# Designing a nanobody against toxin HicA

The target is toxin HicA from an Actinomycetes bacterium: MKKIEKSLRNLRNNPENAQFAELLAVCVYFFGKPHRHGGSHIVFRTGLLEDPRIVIQARGKSAMGYQVRQLLMLIDKMERDSSHD

The starting nanobody, numbered sequentially along its chain: QVQLVESGGGLVQAGDSLRLSCAASGRTLRFRDVGWFRQALGKEREFVAVISPAGGYTYYTDSVKGRFTISRDNAKNTVYLQMNSLKPEDTAVYYCARSRRLPIDLGGFEENVDYWGQGTQVTVSS

Predicted structure:
């Protein structure tokens, strides 16, 4: 729990230099086990109608910055959905 | 309106098991940490267990480790507390609680609860 909170803070502070391990950990925290796992691509089902999946992949040890930004936008959407349930 | 409803409490003997359920309407548990607290008569409410949104991370207070298991079924919007090897000191009202969004550390969970259930009584006789 504490490690995931730190990882999410790191992703928000510097999405362009994020570690892939941290991006992966936050995705697993919110979405669970990947729906597909093969090759270099890891796929999660989000449970959001407009954005039903997110795909991430490593570039060495680094996350791709646009995927980090995509995750952060999904988190914002999840917060809005939960507030209106 | 968000409603959390606990069920499964009752009177049992030491060594027995009970399974508590916390059901919520709509998607109120979705993407949230959910936990159980308990309050014995004359004592402060205490943390029991918490589970992450996808179910992969769990934490327990020391006095219940190995005896209690928290789980969730997101399709049913329900969280469970399996309580095995019950002891008289487990006697309390058990409350389901939903955290605000975003991961929190264990020390901050209670301060970040946005909805509490009404509670279900568990009584363990010797």
């Amino acid at each position: 729990m504490k490690k995931i909170e730190k990882s999410l803070r790191n992703l928000r502070n510097n999405p362009e230099n994020a570690q892939f391990a941290e991006l992966l950990a936050v995705c697993v925290y919110f979405f669970g086990k990947p729906h597909r796992h093969g090759g270099s691509h890891i796929v999660f089902r989000t449970g959001l109608l407009e954005d039903p999946r997110i795909v991430i992949q490593a570039r060495g040890k680094s996350a791709m910055g646009y995927q980090v930004r995509q995750l952060l936008m999904l988190i914002d959407k999840m917060e809005r959905d939960s507030s209106h349930d | 309106q968000v409603q959390l409803v606990e069920s499964g409490g009752g009177l049992v003997q030491a060594g027995d098991s009970l399974r508590l359920s916390c059901a919520a309407s709509g998607r109120t548990l979705r993407f949230r940490d959910v936990g159980w607290f308990r309050q014995a008569l004359g004592k402060e409410r205490e943390f029991v267990a918490v589970i992450s949104p996808a179910g992969g991370y769990t934490y327990y207070t020391d006095s219940v480790k190995g005896r209690f298991t928290i789980s969730r079924d997101n399709a049913k919007n329900t969280v469970y507390l399996q309580m095995n090897s019950l002891k008289p000191e487990d006697t309390a009202v058990y409350y389901c609680a939903r955290s605000r969004r975003l991961p929190i550390d264990l020390g901050g969970f209670e301060e970040n609860v946005d909805y509490w259930g009404q509670g279900t009584q568990v009584t363990v006789s010797s």

Every structure and effect described here comes from computational prediction, not measurement.

## Design 1

Binder Phe31 rests on target Leu48 and Met78, Gly56 has no steady partner, and Asp105 contacts target Lys2 and Glu5. What happens if we change Phe31 to Tyr, Gly56 to Asp and Asp105 to Asn?

Predicted affinity increases, making this the incumbent, the design we build on. Tyr31 keeps its packing, reaches target Asp81 and hydrogen-bonds to the target's Thr46 backbone. Asp56 and Asn105 only graze the target. The new bond may help, as may removing a negative charge beside target Glu5.

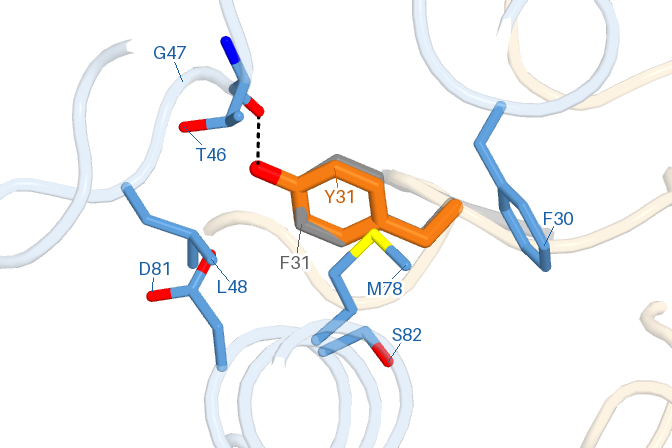
Phe31 to Tyr, with the old side chain gray, the new one orange, and target residues including Thr46, Leu48 and Met78 blue. Only one of the repeated predictions is pictured each time, with dashes for its possible hydrogen bonds; the text counts only contacts that most of the models share.

## Design 2

Binder Tyr57 leans on target Tyr29, while Pro103 skims target Glu5 and Ile104 skims target Leu8, Arg9 and Arg12. What about Tyr57 to Ser, Pro103 to Ile and Ile104 to Leu?

Predicted binding is improved, and all three substitutions carry forward. Ser57 and Leu104 make little or no contact, but Ile103 nestles against target Ile4, Glu5, Leu8, Tyr29 and Phe30. Covering this largely hydrophobic patch is the likeliest benefit.

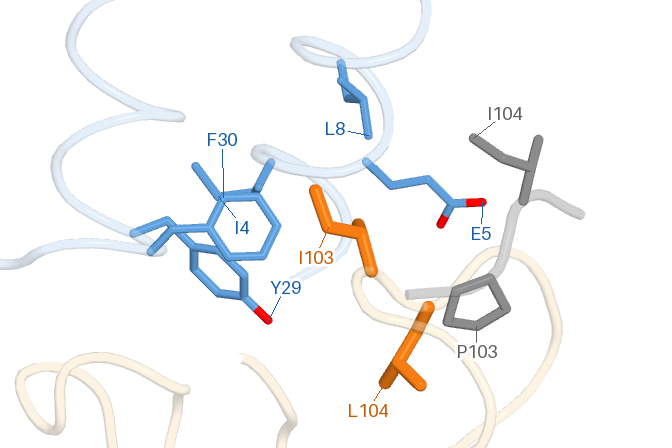
Pro103 to Ile and Ile104 to Leu near target Ile4, Leu8 and Tyr29, with the old binder laid onto the new pose.

## Design 3

Binder Asp33 touches target Met1 and hydrogen-bonds to target Tyr29; Leu106 brushes target Glu5. How do Asp33 to Leu and Leu106 to Phe fare?

Predicted affinity is higher, giving a new incumbent. Leu33 lies against target Tyr29 and Phe106 against target Met1. Elsewhere, binder Arg32 gains a salt bridge to target Glu79, and binder Leu102 a backbone hydrogen bond to target Tyr29. Nonpolar packing may suit this surface better than a partly buried charge.

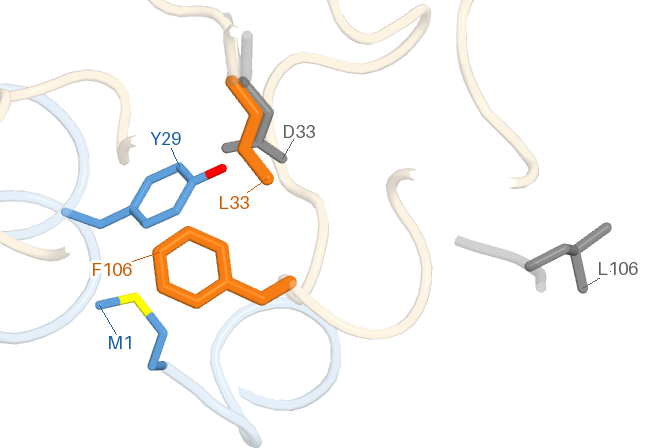
Asp33 to Leu and Leu106 to Phe beside target Met1 and Tyr29.

## Design 4

Binder Tyr31 bonds to target Thr46, Asp56 grazes target Val28 and Gly32, and Phe106 covers target Met1. What follows from Tyr31 to Leu, Asp56 to Gly and Phe106 to Leu?

Predicted affinity decreases sharply, so the incumbent stays. The pose shifts, and Leu31 still meets target Leu48 and Met78 but cannot make the hydrogen bond. Gly56 and Leu106 have no stable contacts. Losing both aromatic side chains probably matters.

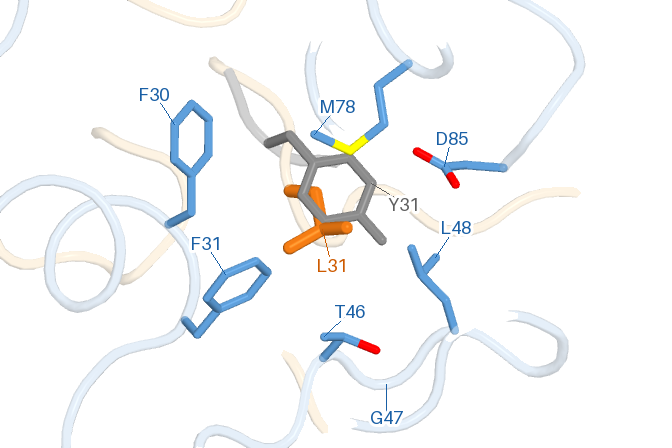
Tyr31 to Leu among target Phe31, Thr46, Leu48 and Met78.

## Design 5

Binder Arg27 forms a salt bridge with target Asp81, Arg98 bonds to the target's Ser82 backbone, and Leu102 sits against target Phe30, Met78 and Glu79. What if we try Arg27 to Gln, Arg98 to Gln and Leu102 to His?

The combination is predicted to be severely damaging. No reliable pose emerges, so we can only suspect the lost charges and a polar ring at a mostly nonpolar site.

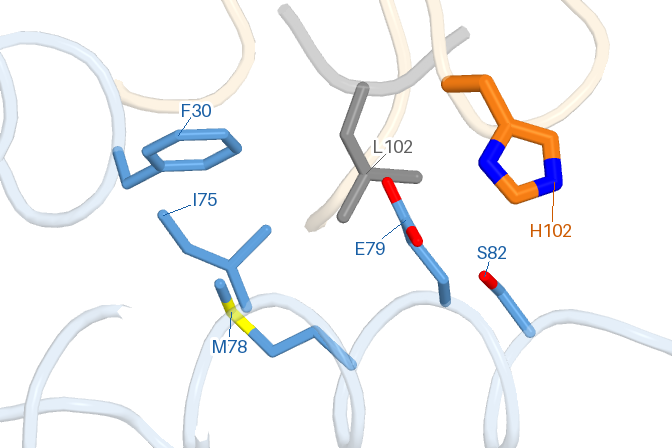
Leu102 to His with target Phe30, Met78 and Glu79.

## Design 6

Besides bonding to target Thr46, binder Tyr31 contacts target Phe30, Leu48, Met78 and Asp81. Binder Leu104 bonds through its backbone to target Tyr29. Where do Tyr31 to His and Leu104 to Ile lead?

Predicted binding is greatly reduced. His31 keeps the hydrogen bond but loses target Phe30 and Asp81, while Ile104 loses its backbone bond. A hydrogen bond at position 31 may be insufficient without the larger ring.

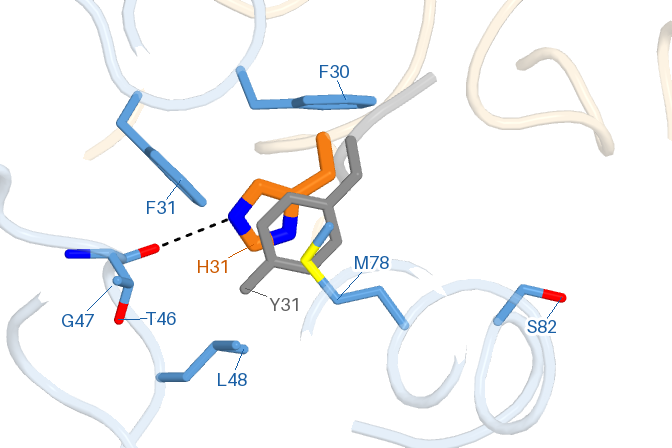
Tyr31 to His near target Thr46, Leu48 and Met78.

## Design 7

Binder Thr28 touches target His84, and Asp56 lies at the fringe, by target Val28 and Gly32. What would you expect from Thr28 to Tyr and Asp56 to Ser?

Predicted affinity is much lower. Tyr28 meets target Ser82 instead, Ser56 has no lasting contact, and binder Arg32 loses its salt bridge. The bulky ring may disturb the CDR1 loop, though either substitution could be responsible.

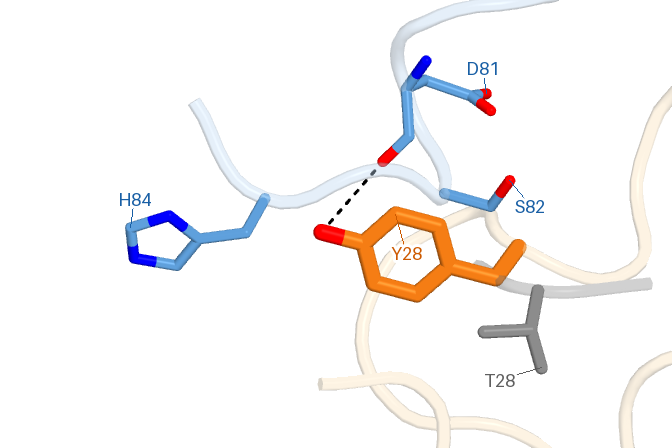
Thr28 to Tyr beside target Asp81, Ser82 and His84.

## Design 8

Binder Tyr31 spans target Phe30 and Asp81, Asp56 skims target Val28 and Gly32, and Glu110 has no regular target partner. How about Tyr31 to His, Asp56 to Asn and Glu110 to Arg?

Predicted affinity decreases steeply. His31 again bonds to target Thr46 with less packing, Asn56 stays marginal, and Arg110 finds no partner. The smaller ring is a plausible cause, though the binder's net charge also changes.

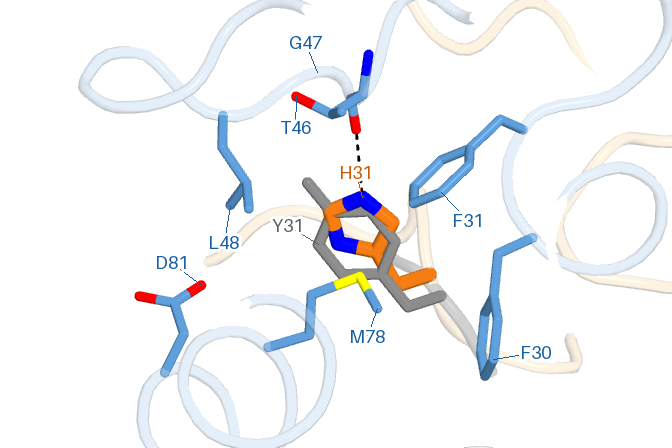
Tyr31 to His with target Phe30, Thr46, Met78 and Asp81.

## Design 9

Binder Ser57 brushes target Met1, and Ile103 covers the patch around target Ile4, Leu8 and Tyr29. What do Ser57 to Asp and Ile103 to Leu do?

The pair is predicted to be highly damaging. Asp57 remains peripheral, while Leu103 makes a backbone bond to target Tyr29 but gives up the packing. Since leucine is similarly hydrophobic, isoleucine's branching close to the backbone probably provides the fit.

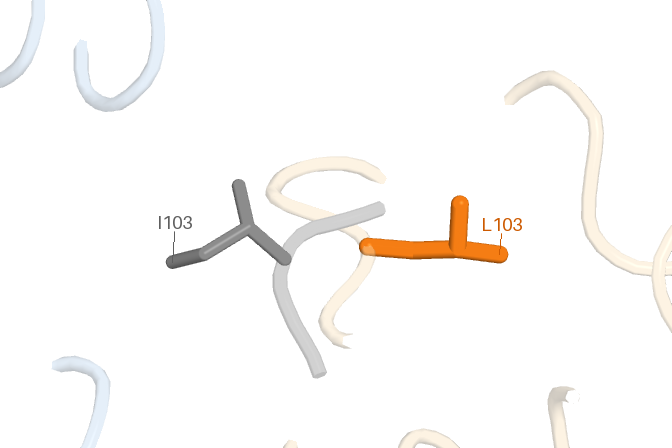
Ile103 to Leu, with the old binder laid onto the new pose and no target residue near enough to draw.

## Design 10

Binder Tyr31 bonds to target Thr46, and Ala54 contacts target Tyr29 and Phe31. In the incumbent, Asn105 hydrogen-bonds to the backbone of target Lys2, Ile4 and Glu5. What comes of Tyr31 to Ile, Ala54 to Ser and Asn105 to Asp?

Predicted binding is strongly reduced. Ser54 preserves alanine's contacts, but Ile31 loses its hydrogen bond, and Asp105 loses much of asparagine's network while placing a like charge near target Glu5. Those two substitutions are the likelier causes.

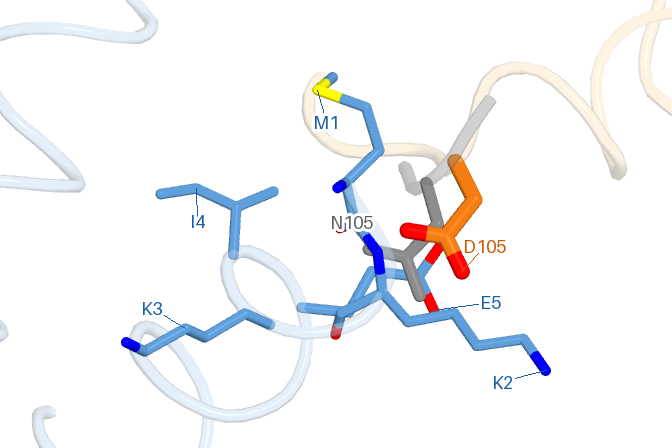
Asn105 to Asp beside target Lys2, Ile4 and Glu5.

## Design 11

Binder Tyr31, Leu104 and Asn105 hydrogen-bond to the target's Thr46, Tyr29 and N-terminal segment, respectively. What if we make Tyr31 to Phe, Leu104 to Glu and Asn105 to Gln?

Predicted affinity is far lower. All three positions lose their hydrogen bonds, although binder Phe31 still packs well and Gln105 rests on target Met1 and Lys2. Phenylalanine lacks the hydroxyl, and glutamine may be too long to place its amide as asparagine does.

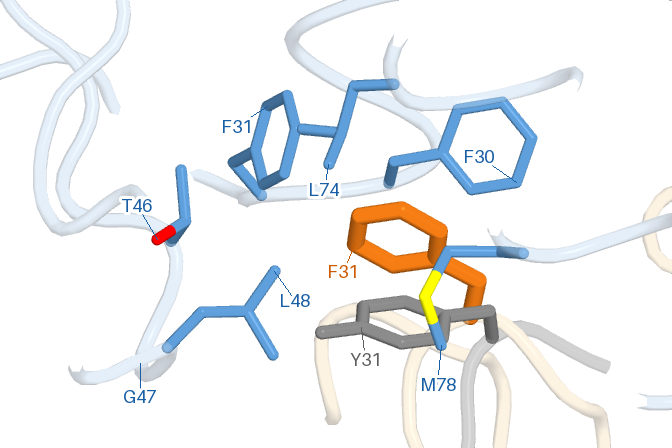
Tyr31 to Phe among target Phe30, Thr46, Leu48 and Met78.

## Design 12

The backbone of binder Leu104 bonds to target Tyr29, and Phe106 lies on target Met1. How does the design respond to Leu104 to Ile and Phe106 to Leu?

Predicted affinity decreases markedly. Ile104 retains the bond, but Leu106 lets go of target Met1, and binder Arg27 loses its bond to target Gly47. This suggests that the ring at 106 matters, without isolating it.

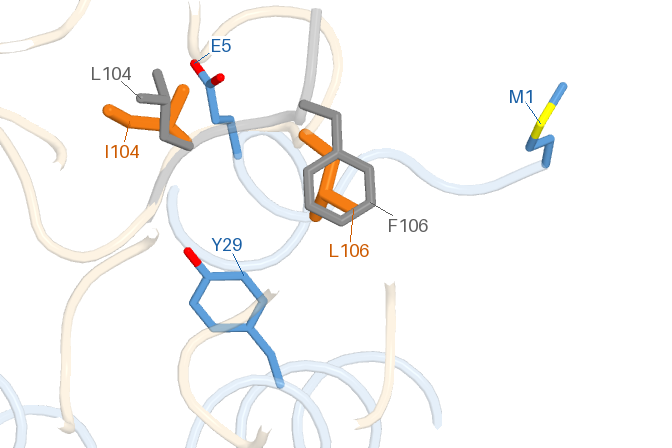
Leu104 to Ile and Phe106 to Leu with target Met1, Glu5 and Tyr29.

## Design 13

In the binder's CDR1, Thr28 meets target His84, Tyr31 lies against target Leu48 and Met78, and Arg32 engages target Glu79 and Ser82. What results from Thr28 to Ser, Tyr31 to Arg and Arg32 to Pro?

Predicted binding is drastically reduced, and the pose is too uncertain to read contacts from. Proline cannot form a salt bridge and may distort the loop, while Arg31 would bring charge to a hydrophobic site.

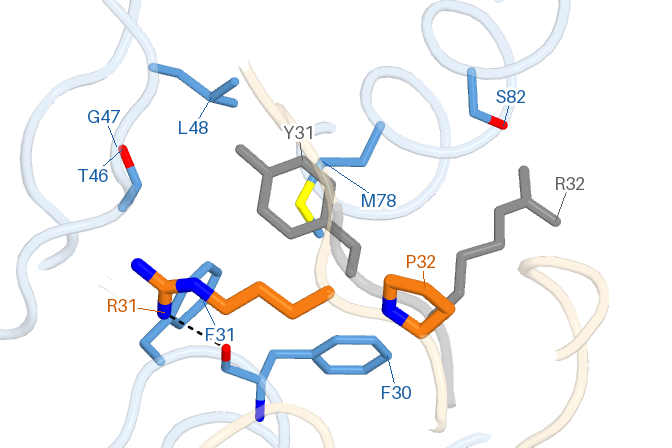
Tyr31 to Arg and Arg32 to Pro near target Leu48, Met78 and Ser82.

## Design 14

Binder Arg27 holds target Gly47 and Asp81, Leu102 contacts target Phe30 and Met78, and Ile103 covers the target's Leu8 patch. What about Arg27 to Thr, Leu102 to Phe and Ile103 to Trp?

Together they are predicted to be very damaging. Phe102 keeps leucine's contacts, but Thr27 merely grazes target Asp85, and Trp103 retains only target Leu8. The lost salt bridge and a poor fit at 103 are both plausible reasons.

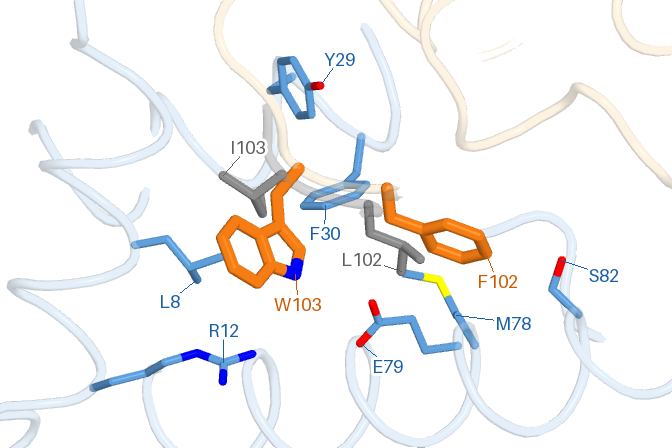
Ile103 to Trp and Leu102 to Phe with target Leu8, Phe30 and Met78.

## Design 15

Binder Arg27 pairs with target Asp81, and Pro53 sits against target Tyr29 and Phe30. Where do Arg27 to Tyr and Pro53 to Asn take us?

Predicted affinity is much lower, with no dependable pose. Removing a positive charge and replacing a rigid, nonpolar contact could each contribute.

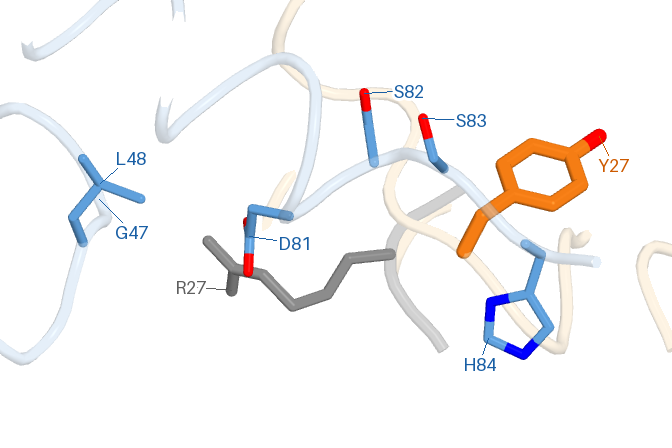
Arg27 to Tyr near target Gly47 and Asp81, with the variant laid onto the incumbent's pose.

## Design 16

Binder Arg32 pairs with target Glu79, Ser57 skims target Met1, and Leu102 leans on target Phe30 and Met78. How do Arg32 to Tyr, Ser57 to Gly and Leu102 to Gln fare?

Predicted binding is heavily reduced. The binder cannot be placed with confidence, so blaming lost charge pairing or added polarity at 102 remains conjecture.

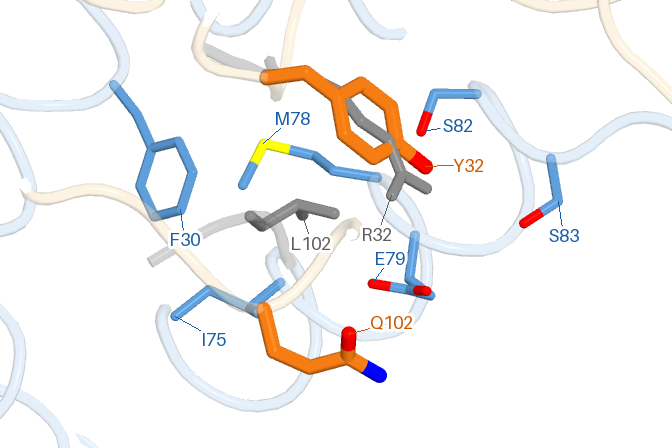
Leu102 to Gln and Arg32 to Tyr near target Phe30, Met78 and Glu79, with the variant laid onto the incumbent's pose.

## Design 17

Binder Tyr31 reaches target Thr46, Leu48 and Asp81, while Phe106 meets target Met1. What happens with Tyr31 to Ile and Phe106 to Ile?

Predicted affinity decreases greatly. Ile106 still contacts target Met1, but Ile31 loses those three partners and sits against target Phe30, Met78 and Glu79. Isoleucine's shorter reach and missing hydroxyl at 31 are the likelier explanation.

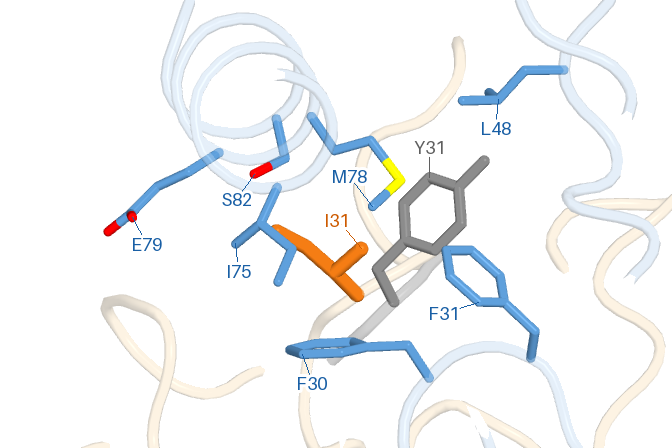
Tyr31 to Ile among target Phe30, Leu48, Met78 and Glu79.

## Design 18

Binder Phe106 rests on target Met1, and Tyr115 brushes target His84. What would you expect from Phe106 to Trp and Tyr115 to His?

Predicted affinity is far lower. The binder shifts, Trp106 scarcely reaches target Met1, His115 has no steady contact, and binder Arg32 loses its salt bridge. Tryptophan may be too bulky here.

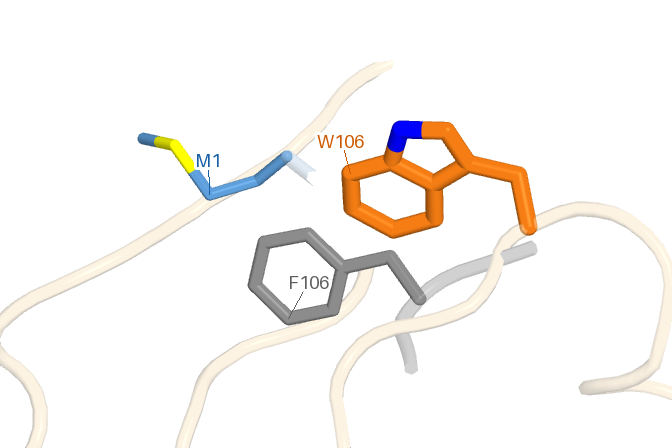
Phe106 to Trp beside target Met1, with the old binder laid onto the new pose.

## What this target wants

The best overall is Design 3, with far higher predicted affinity than the start and a confidently modelled interface. It carries Phe31 to Tyr, Asp33 to Leu, Gly56 to Asp, Tyr57 to Ser, Pro103 to Ile, Ile104 to Leu, Asp105 to Asn and Leu106 to Phe.

Its sequence is: QVQLVESGGGLVQAGDSLRLSCAASGRTLRYRLVGWFRQALGKEREFVAVISPAGDSTYYTDSVKGRFTISRDNAKNTVYLQMNSLKPEDTAVYYCARSRRLILNFGGFEENVDYWGQGTQVTVSS

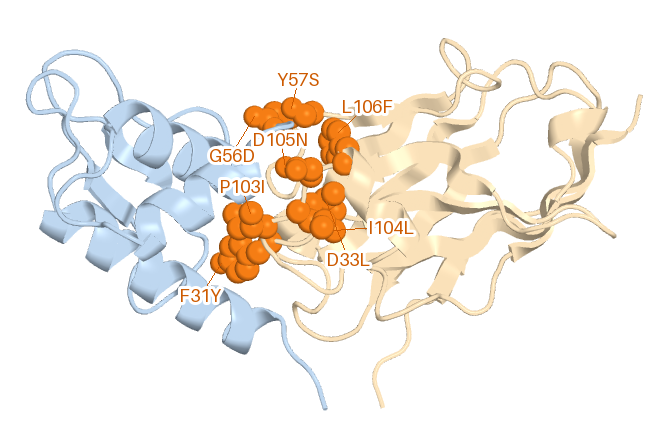
The final complex, with the target pale blue, the binder pale orange and side chains that differ from the start as orange spheres.

Because substitutions always come in groups, each position's preference is an inference. In the binder's CDR1, the predictions favor tyrosine at 31, which combines packing against target Leu48 and Met78 with a bond to the target's Thr46 backbone. They also favor arginines at 27 and 32, facing target Asp81 and Glu79, and nonpolar Leu33 and CDR2's Pro53 against target Tyr29.

In CDR3, they favor a hydrophobic residue at 102 against target Phe30 and Met78, isoleucine at 103 for the target's Ile4 and Leu8 patch, asparagine at 105 for its N-terminal backbone, and phenylalanine at 106 on its Met1.

They disfavor removing those arginines, replacing Tyr31, putting polar side chains at 102, placing negative charge beside target Glu5, and changing the shape at 103 or 106, even to another hydrophobic residue.